A methionine lies midway along a helix of Hypoxic response protein 1 from Pseudomonadota, in a hydrophobic strip bordered by charged side chains. That strip is the site for a 74-residue minibinder. The structures here are modelled, and every effect on binding is a prediction drawn from them, not a measurement.

Target sequence: MKVEDILRTKGARVVTVGADERIAEAAKLLMRERIGAIVVCDPQQRPRALLSERDIVHGLSTHGAEVLRMPIDALMHVDVVTCGLQDSLLKVMAMMTDRRVRHLPVTDKDGRLCGIVSVGDAVKGRMEEIEAEASALRDYIATA

Starting binder: SERRAEALREIVAFVRDQVFESIDRLDAETADSLEEALDTIERLLRRFEKDPSDRIFRALLDQLRFLYKFLDRD

Predicted starting complex, target first:
Amino acid sequence: MKVEDILRTKGARVVTVGADERIAEAAKLLMRERIGAIVVCDPQQRPRALLSERDIVHGLSTHGAEVLRMPIDALMHVDVVTCGLQDSLLKVMAMMTDRRVRHLPVTDKDGRLCGIVSVGDAVKGRMEEIEAEASALRDYIATA
Amino acid sequence: SERRAEALREIVAFVRDQVFESIDRLDAETADSLEEALDTIERLLRRFEKDPSDRIFRALLDQLRFLYKFLDRD
């Protein structure tokens, strides 16, 4: 199973913001969508960062309430970890563990954002692989 | 069979690692529930490795579904 198969099932919708948008708007979006992180994209829809609730809390501790009026790029970590549509599910799980990330933005060949994969998506997809293999083996034995 | 058991060990290890990253940030009731679910999963995995029945396999998948929905928690 590849990343593209996960996106086919869950949908390719990903919540994004631009780096010049305000942190207050990002905070509202996180709460409204009930998600822990959003993808920060450039104007060409290339992912540049993940912005998490923790990043905003850190910004509050550093800048006080002024952080809410600041642009997102003031808190961005520019070293975003991404995956490709053709990446295997096992590779994605290894990346999540090794890089200590719970979400991986998915990029196409041009580096443009086309989805996002979470820890839950990866586990669900791996479970579906095992179920499919078990079902196929039973069917093969029954007809042989 | 051995392939299913190996794949389940991979998933359980991955889920355990993700829960450990979260557990100190959780209230005691939620943390206790996750630890209990992990203990159940590991016990079921050990049983599955000795007796790979479809019943135990489904029970493992049900417990894993509970945990991964939490890991995707808002």

The methionine is the target's Met127, flanked by Val123 and Ile130. The binder lays its first and third helices along this strip. Each trial makes one or more swaps in the best design so far and is compared with that design.

## Trial 1: Positions 54 and 65

Could D54E with R65Q give the binder a tighter hold on the target? No, the predicted hold stays similar. On the binder's third helix, Glu54 keeps the salt bridge that aspartate made with the target's Arg138. Gln65 gives up arginine's bridge to the target's Glu131 and only grazes Met127, but the binder's Arg58 now pairs with Glu131, which may compensate. Neither swap is kept.

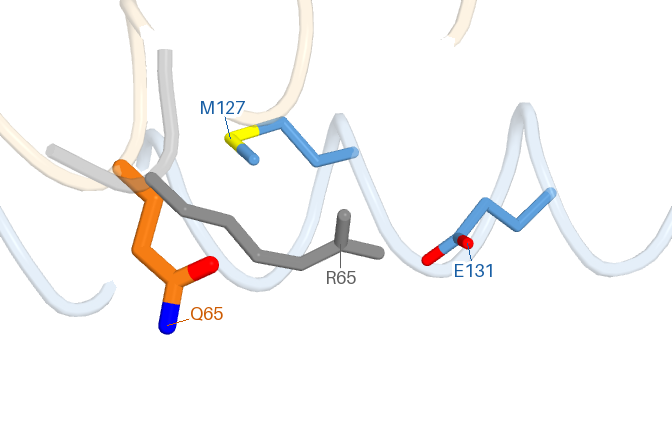
R65Q beside the target's Met127 and Glu131, with the old side chain in gray, the new one in orange and target residues in blue. Each close-up shows one of several predicted models, with close polar atoms joined by dashes; the description keeps to bonds found in a majority of the models.

## Trial 2: Positions 7 and 74

Which direction does binding move with A7E and D74N? Upward, in the prediction. On the first helix, Glu7 still rests against the target's Ile130, as alanine did, and adds a salt bridge to Arg126, despite the like charge of nearby Glu133. At the binder's tail, Asp74 brushed the target's Gly36, whereas Asn74 brushes Arg54 and Arg102. The new bridge is a plausible cause, though the swaps arrive together. Both are carried forward.

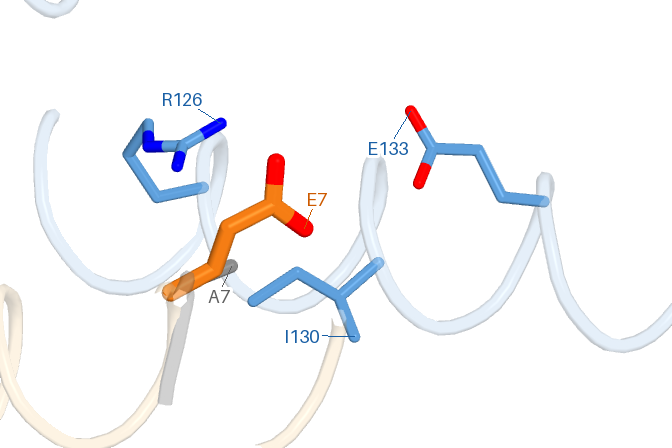
A7E with the target's Arg126, Ile130 and Glu133.

## Trial 3: Position 68

Does Y68R compromise recognition of the target? Yes, predicted recognition suffers. Tyr68, on the third helix, lies over the target's Gly120, Val123 and Lys124. Arginine reaches the same residues and hydrogen-bonds to the Gly120 backbone, but puts a positive charge beside Lys124. The binder's Asp72 also loses its hydrogen bonds to Ser118 and Gly120. A broad, neutral ring seems better suited here, and Tyr68 stays.

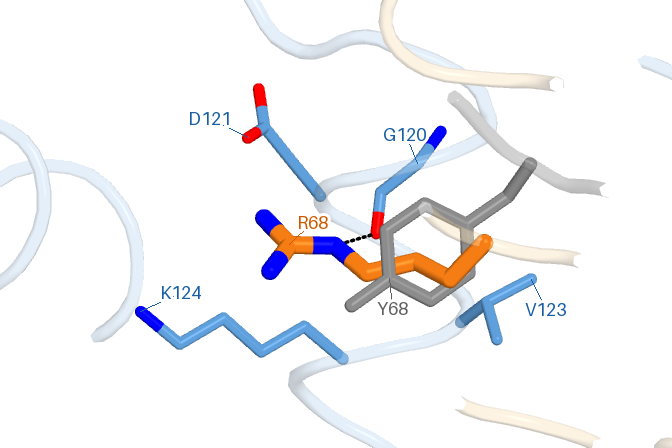
Y68R with the target's Gly120, Val123 and Lys124.

## Trial 4: Positions 4 and 14

Is the version with R4L and F14K a better binder than the best design so far? No, it is predicted to be far poorer, and it has no reliable modelled placement on the target. Before these first-helix swaps, Arg4 lay against the target's Ile130 and Ala134, and Phe14 nestled among Met93, Met96, Val119 and Val123. Burying a charged lysine there is probably costly, but this trial cannot divide the blame. Both swaps are dropped.

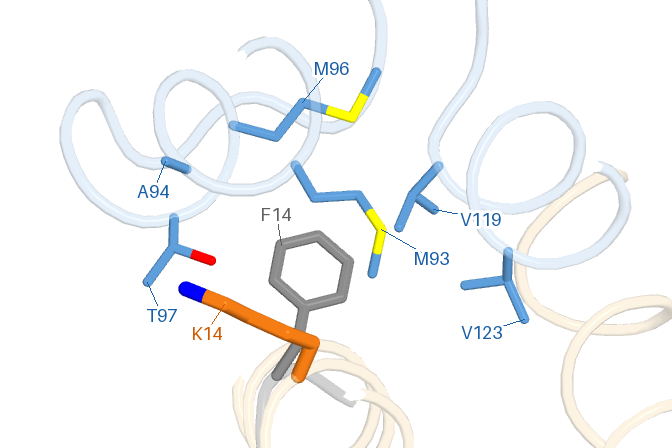
F14K with the target's Met93, Met96, Val119 and Val123.

## Trial 5: Positions 22 and 57

Do S22D and F57V leave binding intact? No, they are predicted to impair it severely. On the first helix, Asp22 replaces serine's hydrogen bond to the target's Arg102 with salt bridges to Arg54 and Arg102. On the third, Phe57 covered the target's Met127, Ile130 and Glu131, while valine scarcely reaches Ile130. The binder's Arg4 loses its packing and Glu7 its bridge. Lost hydrophobic cover may outweigh the new charge pairs, though neither swap is tested alone. Neither is kept.

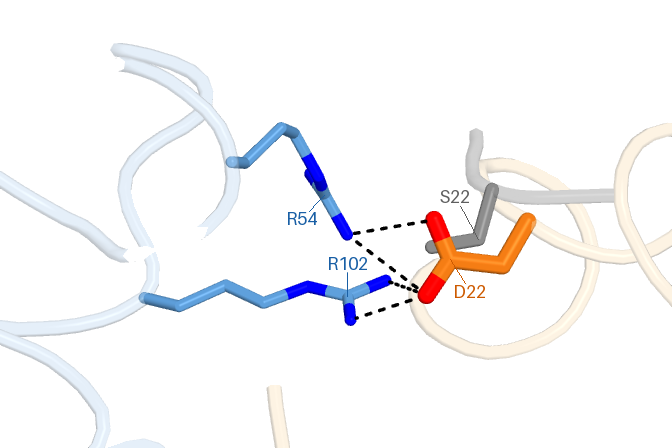
S22D with the target's Arg54 and Arg102.

## Trial 6: Position 14

What would you expect F14V to do to complex formation? The complex is predicted to be disfavoured. Valine touches only the target's Met93, giving up the ring's contacts with Met96, Val119 and Val123. The binder's Gln18 gains a hydrogen bond to Arg102, evidently too little in return. Being hydrophobic seems insufficient in this pocket without the bulk to fill it, so Phe14 remains.

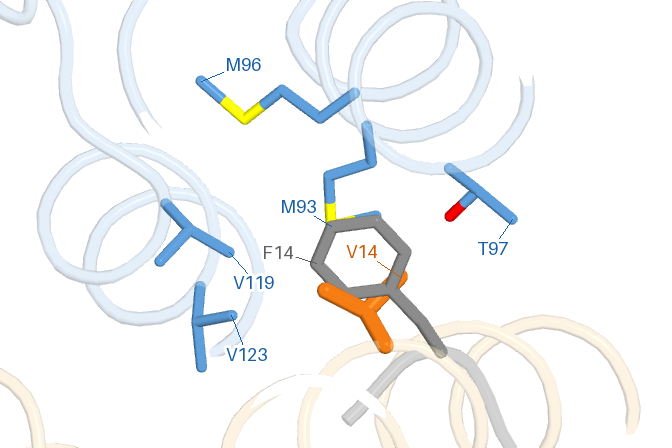
F14V with the target's Met93, Met96, Val119 and Val123.

## Trial 7: Position 22

Could S22L tighten the binder's hold? Yes, the computed hold is tighter. Leucine gives up serine's hydrogen bond to the target's Arg102 and only skims that residue and Arg54. Elsewhere, the binder's Leu71 settles against Arg102, while Val15 leaves Val123 and Gln18 loses a backbone hydrogen bond to Arg102. These contacts do not clearly explain the gain. S22L joins the best design so far.

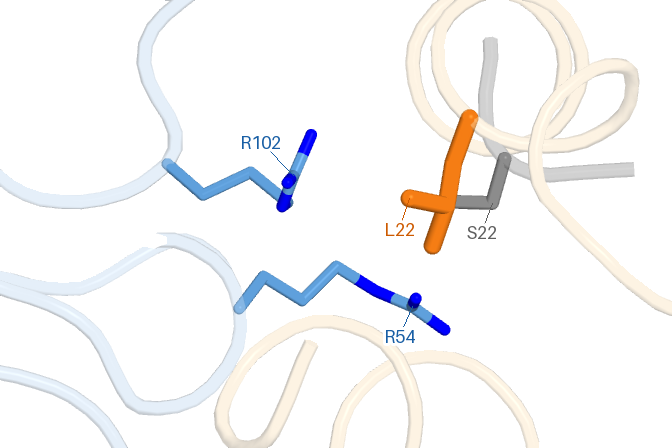
S22L with the target's Arg54 and Arg102.

## Trial 8: Position 57

Which way does binding move with F57Y? Nowhere; the prediction stays flat. Tyrosine keeps the ring against the target's Met127 and Glu131 and adds a hydrogen bond to Glu131. However, it loses contact with Ile130, and the binder's Asp54 loses its bridge to Arg138. Gains and losses may cancel, and Phe57 is retained.

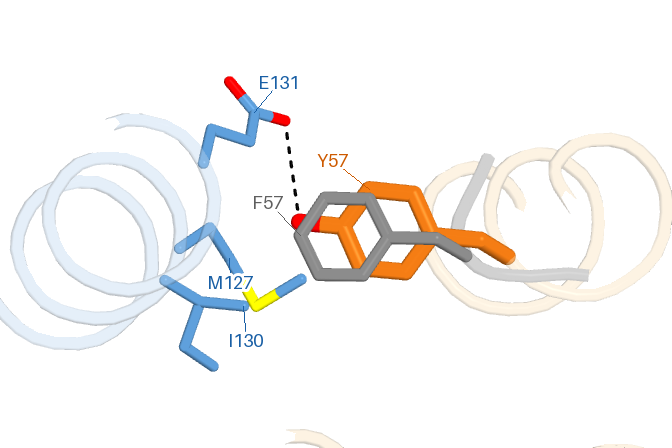
F57Y with the target's Met127, Ile130 and Glu131.

## Trial 9: Position 4

Does R4I compromise recognition? Yes, modelled recognition is weaker. Arginine spans the target's Ile130 and Ala134, whereas isoleucine touches only Ala134. Packing shifts elsewhere too: the binder's Leu8 and Phe57 both leave Met127, although other contacts form. Arginine's long, flexible chain may seat this end of the first helix better than a branched one does. Arg4 stays.

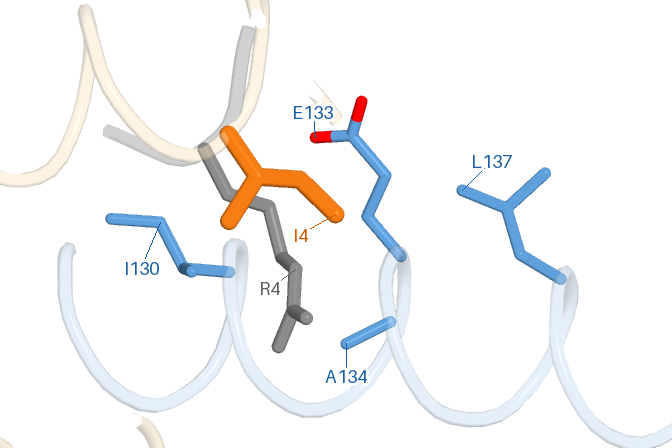
R4I with the target's Ile130 and Ala134.

## Trial 10: Position 68

Does Y68H make a better binder than the best design so far? No, a much poorer one is predicted. Histidine meets the same target residues as tyrosine, Gly120, Val123 and Lys124, so these partners alone do not explain the drop. Farther off, the binder's Leu8 leaves Met127 and Ile11 leaves Val123. Perhaps the smaller, more polar ring supports the interface less well. The swap is discarded.

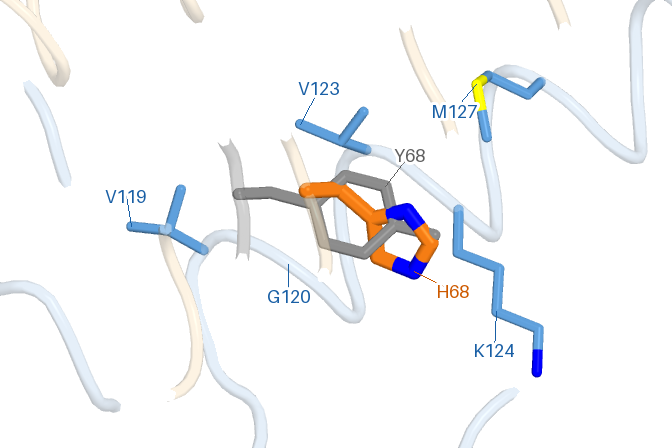
Y68H with the target's Gly120, Val123 and Lys124.

## Trial 11: Position 7

Does E7Y leave binding intact? No, predicted binding is impaired. Tyrosine leans on the target's Arg126 and Ile130 but cannot form glutamate's salt bridge. The binder's Glu10 pairs with Arg126 instead, while Leu8 and Phe57 slip off Met127. This supports the idea that an acid at position 7 helps, and Glu7 is kept.

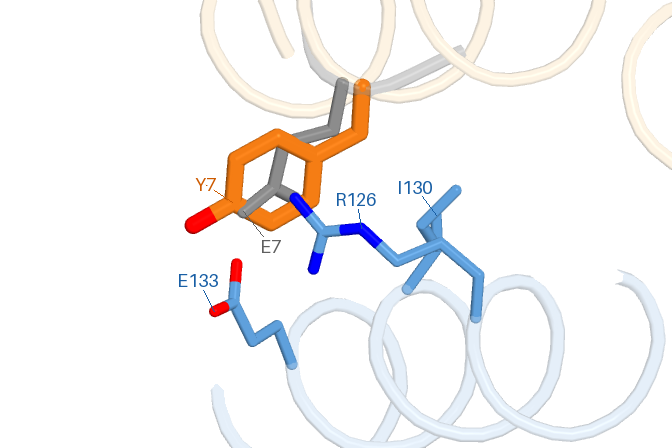
E7Y with the target's Arg126, Ile130 and Glu133.

## Trial 12: Positions 4 and 68

How do R4I and Y68H together affect complex formation? It is predicted to be strongly disfavoured. Ile4 leaves the target's Ile130 for Glu133, Ala134 and Leu137, and His68 adds Met127 to tyrosine's partners. Yet the binder's Leu8 and Phe57 again lose Met127. Each swap fares badly alone, and the extra contacts do not rescue the pair, which is set aside.

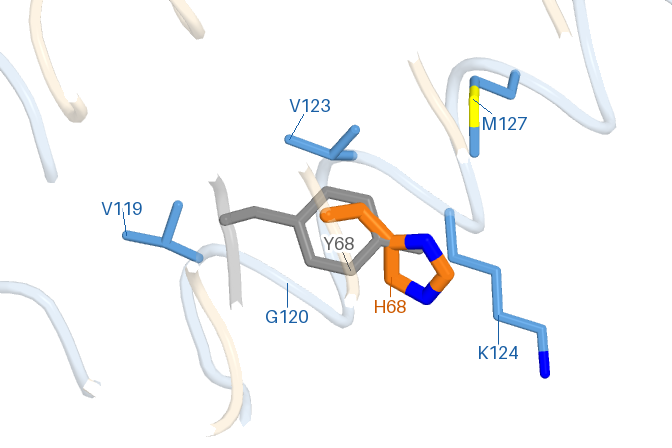
Y68H, made alongside R4I, with the target's Gly120, Val123, Lys124 and Met127.

## Trial 13: Position 65

Could R65Q alone give a tighter hold? No, the modelled hold is much the same. In the best design so far, Arg65 no longer makes lasting contact with the target, and glutamine makes none either, which probably explains the indifference. The swap is not adopted.

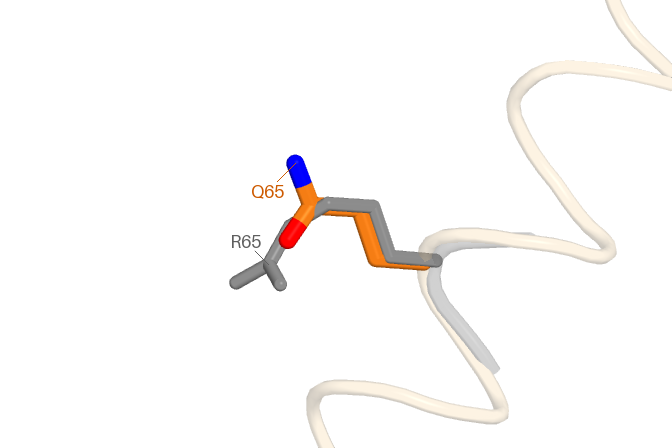
R65Q, with no target residue close enough to be drawn.

## Trial 14: Position 10

Where does E10D take binding? It is predicted to stay level. Glu10, on the first helix, now only grazes the target's Arg126, and the shorter aspartate has no consistent partner. With the binder's Glu7 already bridging to Arg126, there seems little to lose. Glu10 remains.

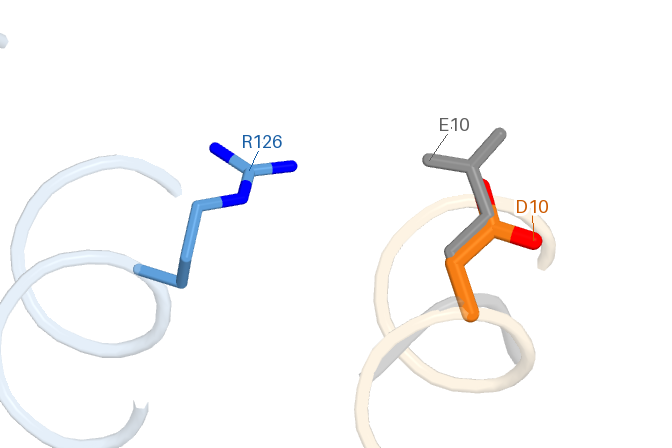
E10D with the target's Arg126.

## Trial 15: Position 26

Does L26V compromise recognition? No, computed recognition is unaffected. This position lies in the loop after the binder's first helix, where leucine and valine alike just brush the target's Arg54. So marginal a contact probably contributes little, and Leu26 is left in place.

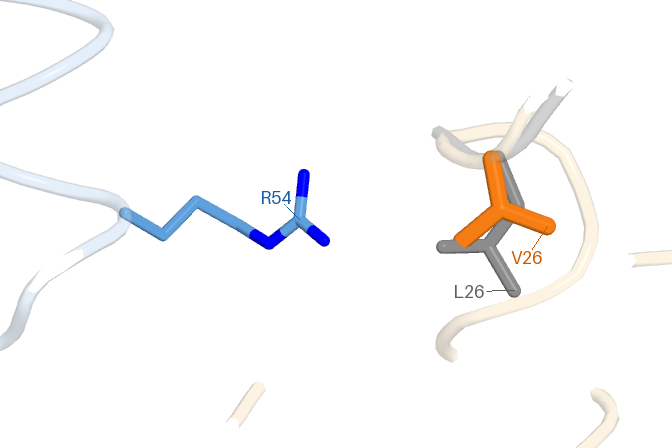
L26V with the target's Arg54.

## Trial 16: Position 72

Is the D72Y version a better binder? No, it is predicted to be far poorer. Near the end of the third helix, Asp72 hydrogen-bonds to the target's Ser118 and the backbone of Val119 and Gly120. Such backbone groups at the start of a helix typically welcome a small acidic partner. Tyrosine rests on Gly120 and Asp121 without those bonds, and the binder's Arg4, Leu8 and Glu21 lose packing contacts. The missing anchor is the likely cause, and Asp72 stays.

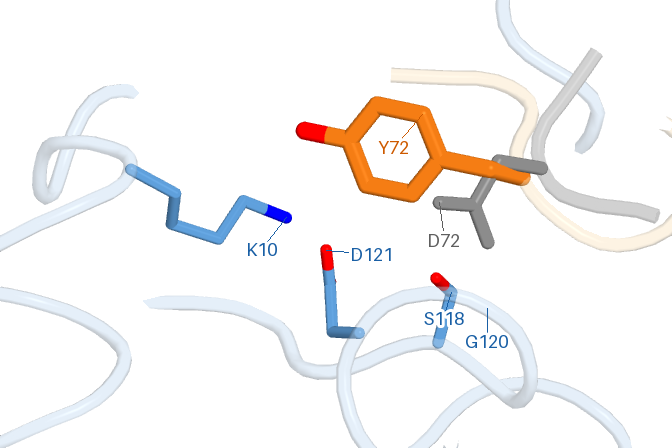
D72Y, with the old binder laid onto the new pose, beside the target's Ser118, Gly120 and Asp121.

## What the target wants

The best design overall comes from trial 7 and carries A7E, S22L and D74N. It is predicted to bind far better than the starting design, with a confidently modelled interface.

Final binder: SERRAEELREIVAFVRDQVFELIDRLDAETADSLEEALDTIERLLRRFEKDPSDRIFRALLDQLRFLYKFLDRN

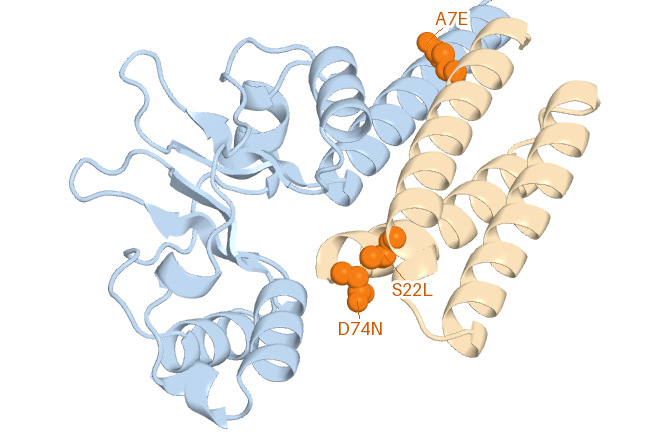
The final complex, with the target in pale blue, the binder in pale orange and side chains that differ from the start as orange spheres.

The predictions favor large aromatic side chains on the hydrophobic strip: the binder's Phe14 in the pocket by the target's Met93 and Met96, Tyr68 over Gly120 and Val123, and phenylalanine or tyrosine at 57 against Met127. The binder's Leu8, Ile11, Leu61 and Leu64 also surround Met127, though none is varied.

Around that core, they favor a small acid at binder position 72 for the target's Ser118 and adjoining backbone, glutamate at 7 for Arg126, and a long arginine at 4 across Ile130 and Ala134. Leucine is preferred to serine at 22, for unclear reasons, while positions 10, 26 and 65 tolerate the modest swaps tried.

The predictions argue against shrinking Phe14, putting arginine or histidine at 68, isoleucine at 4, or tyrosine at 7 or 72. New contacts at the edges are no guarantee of progress, especially when the binder's packing against Met127 is lost along the way.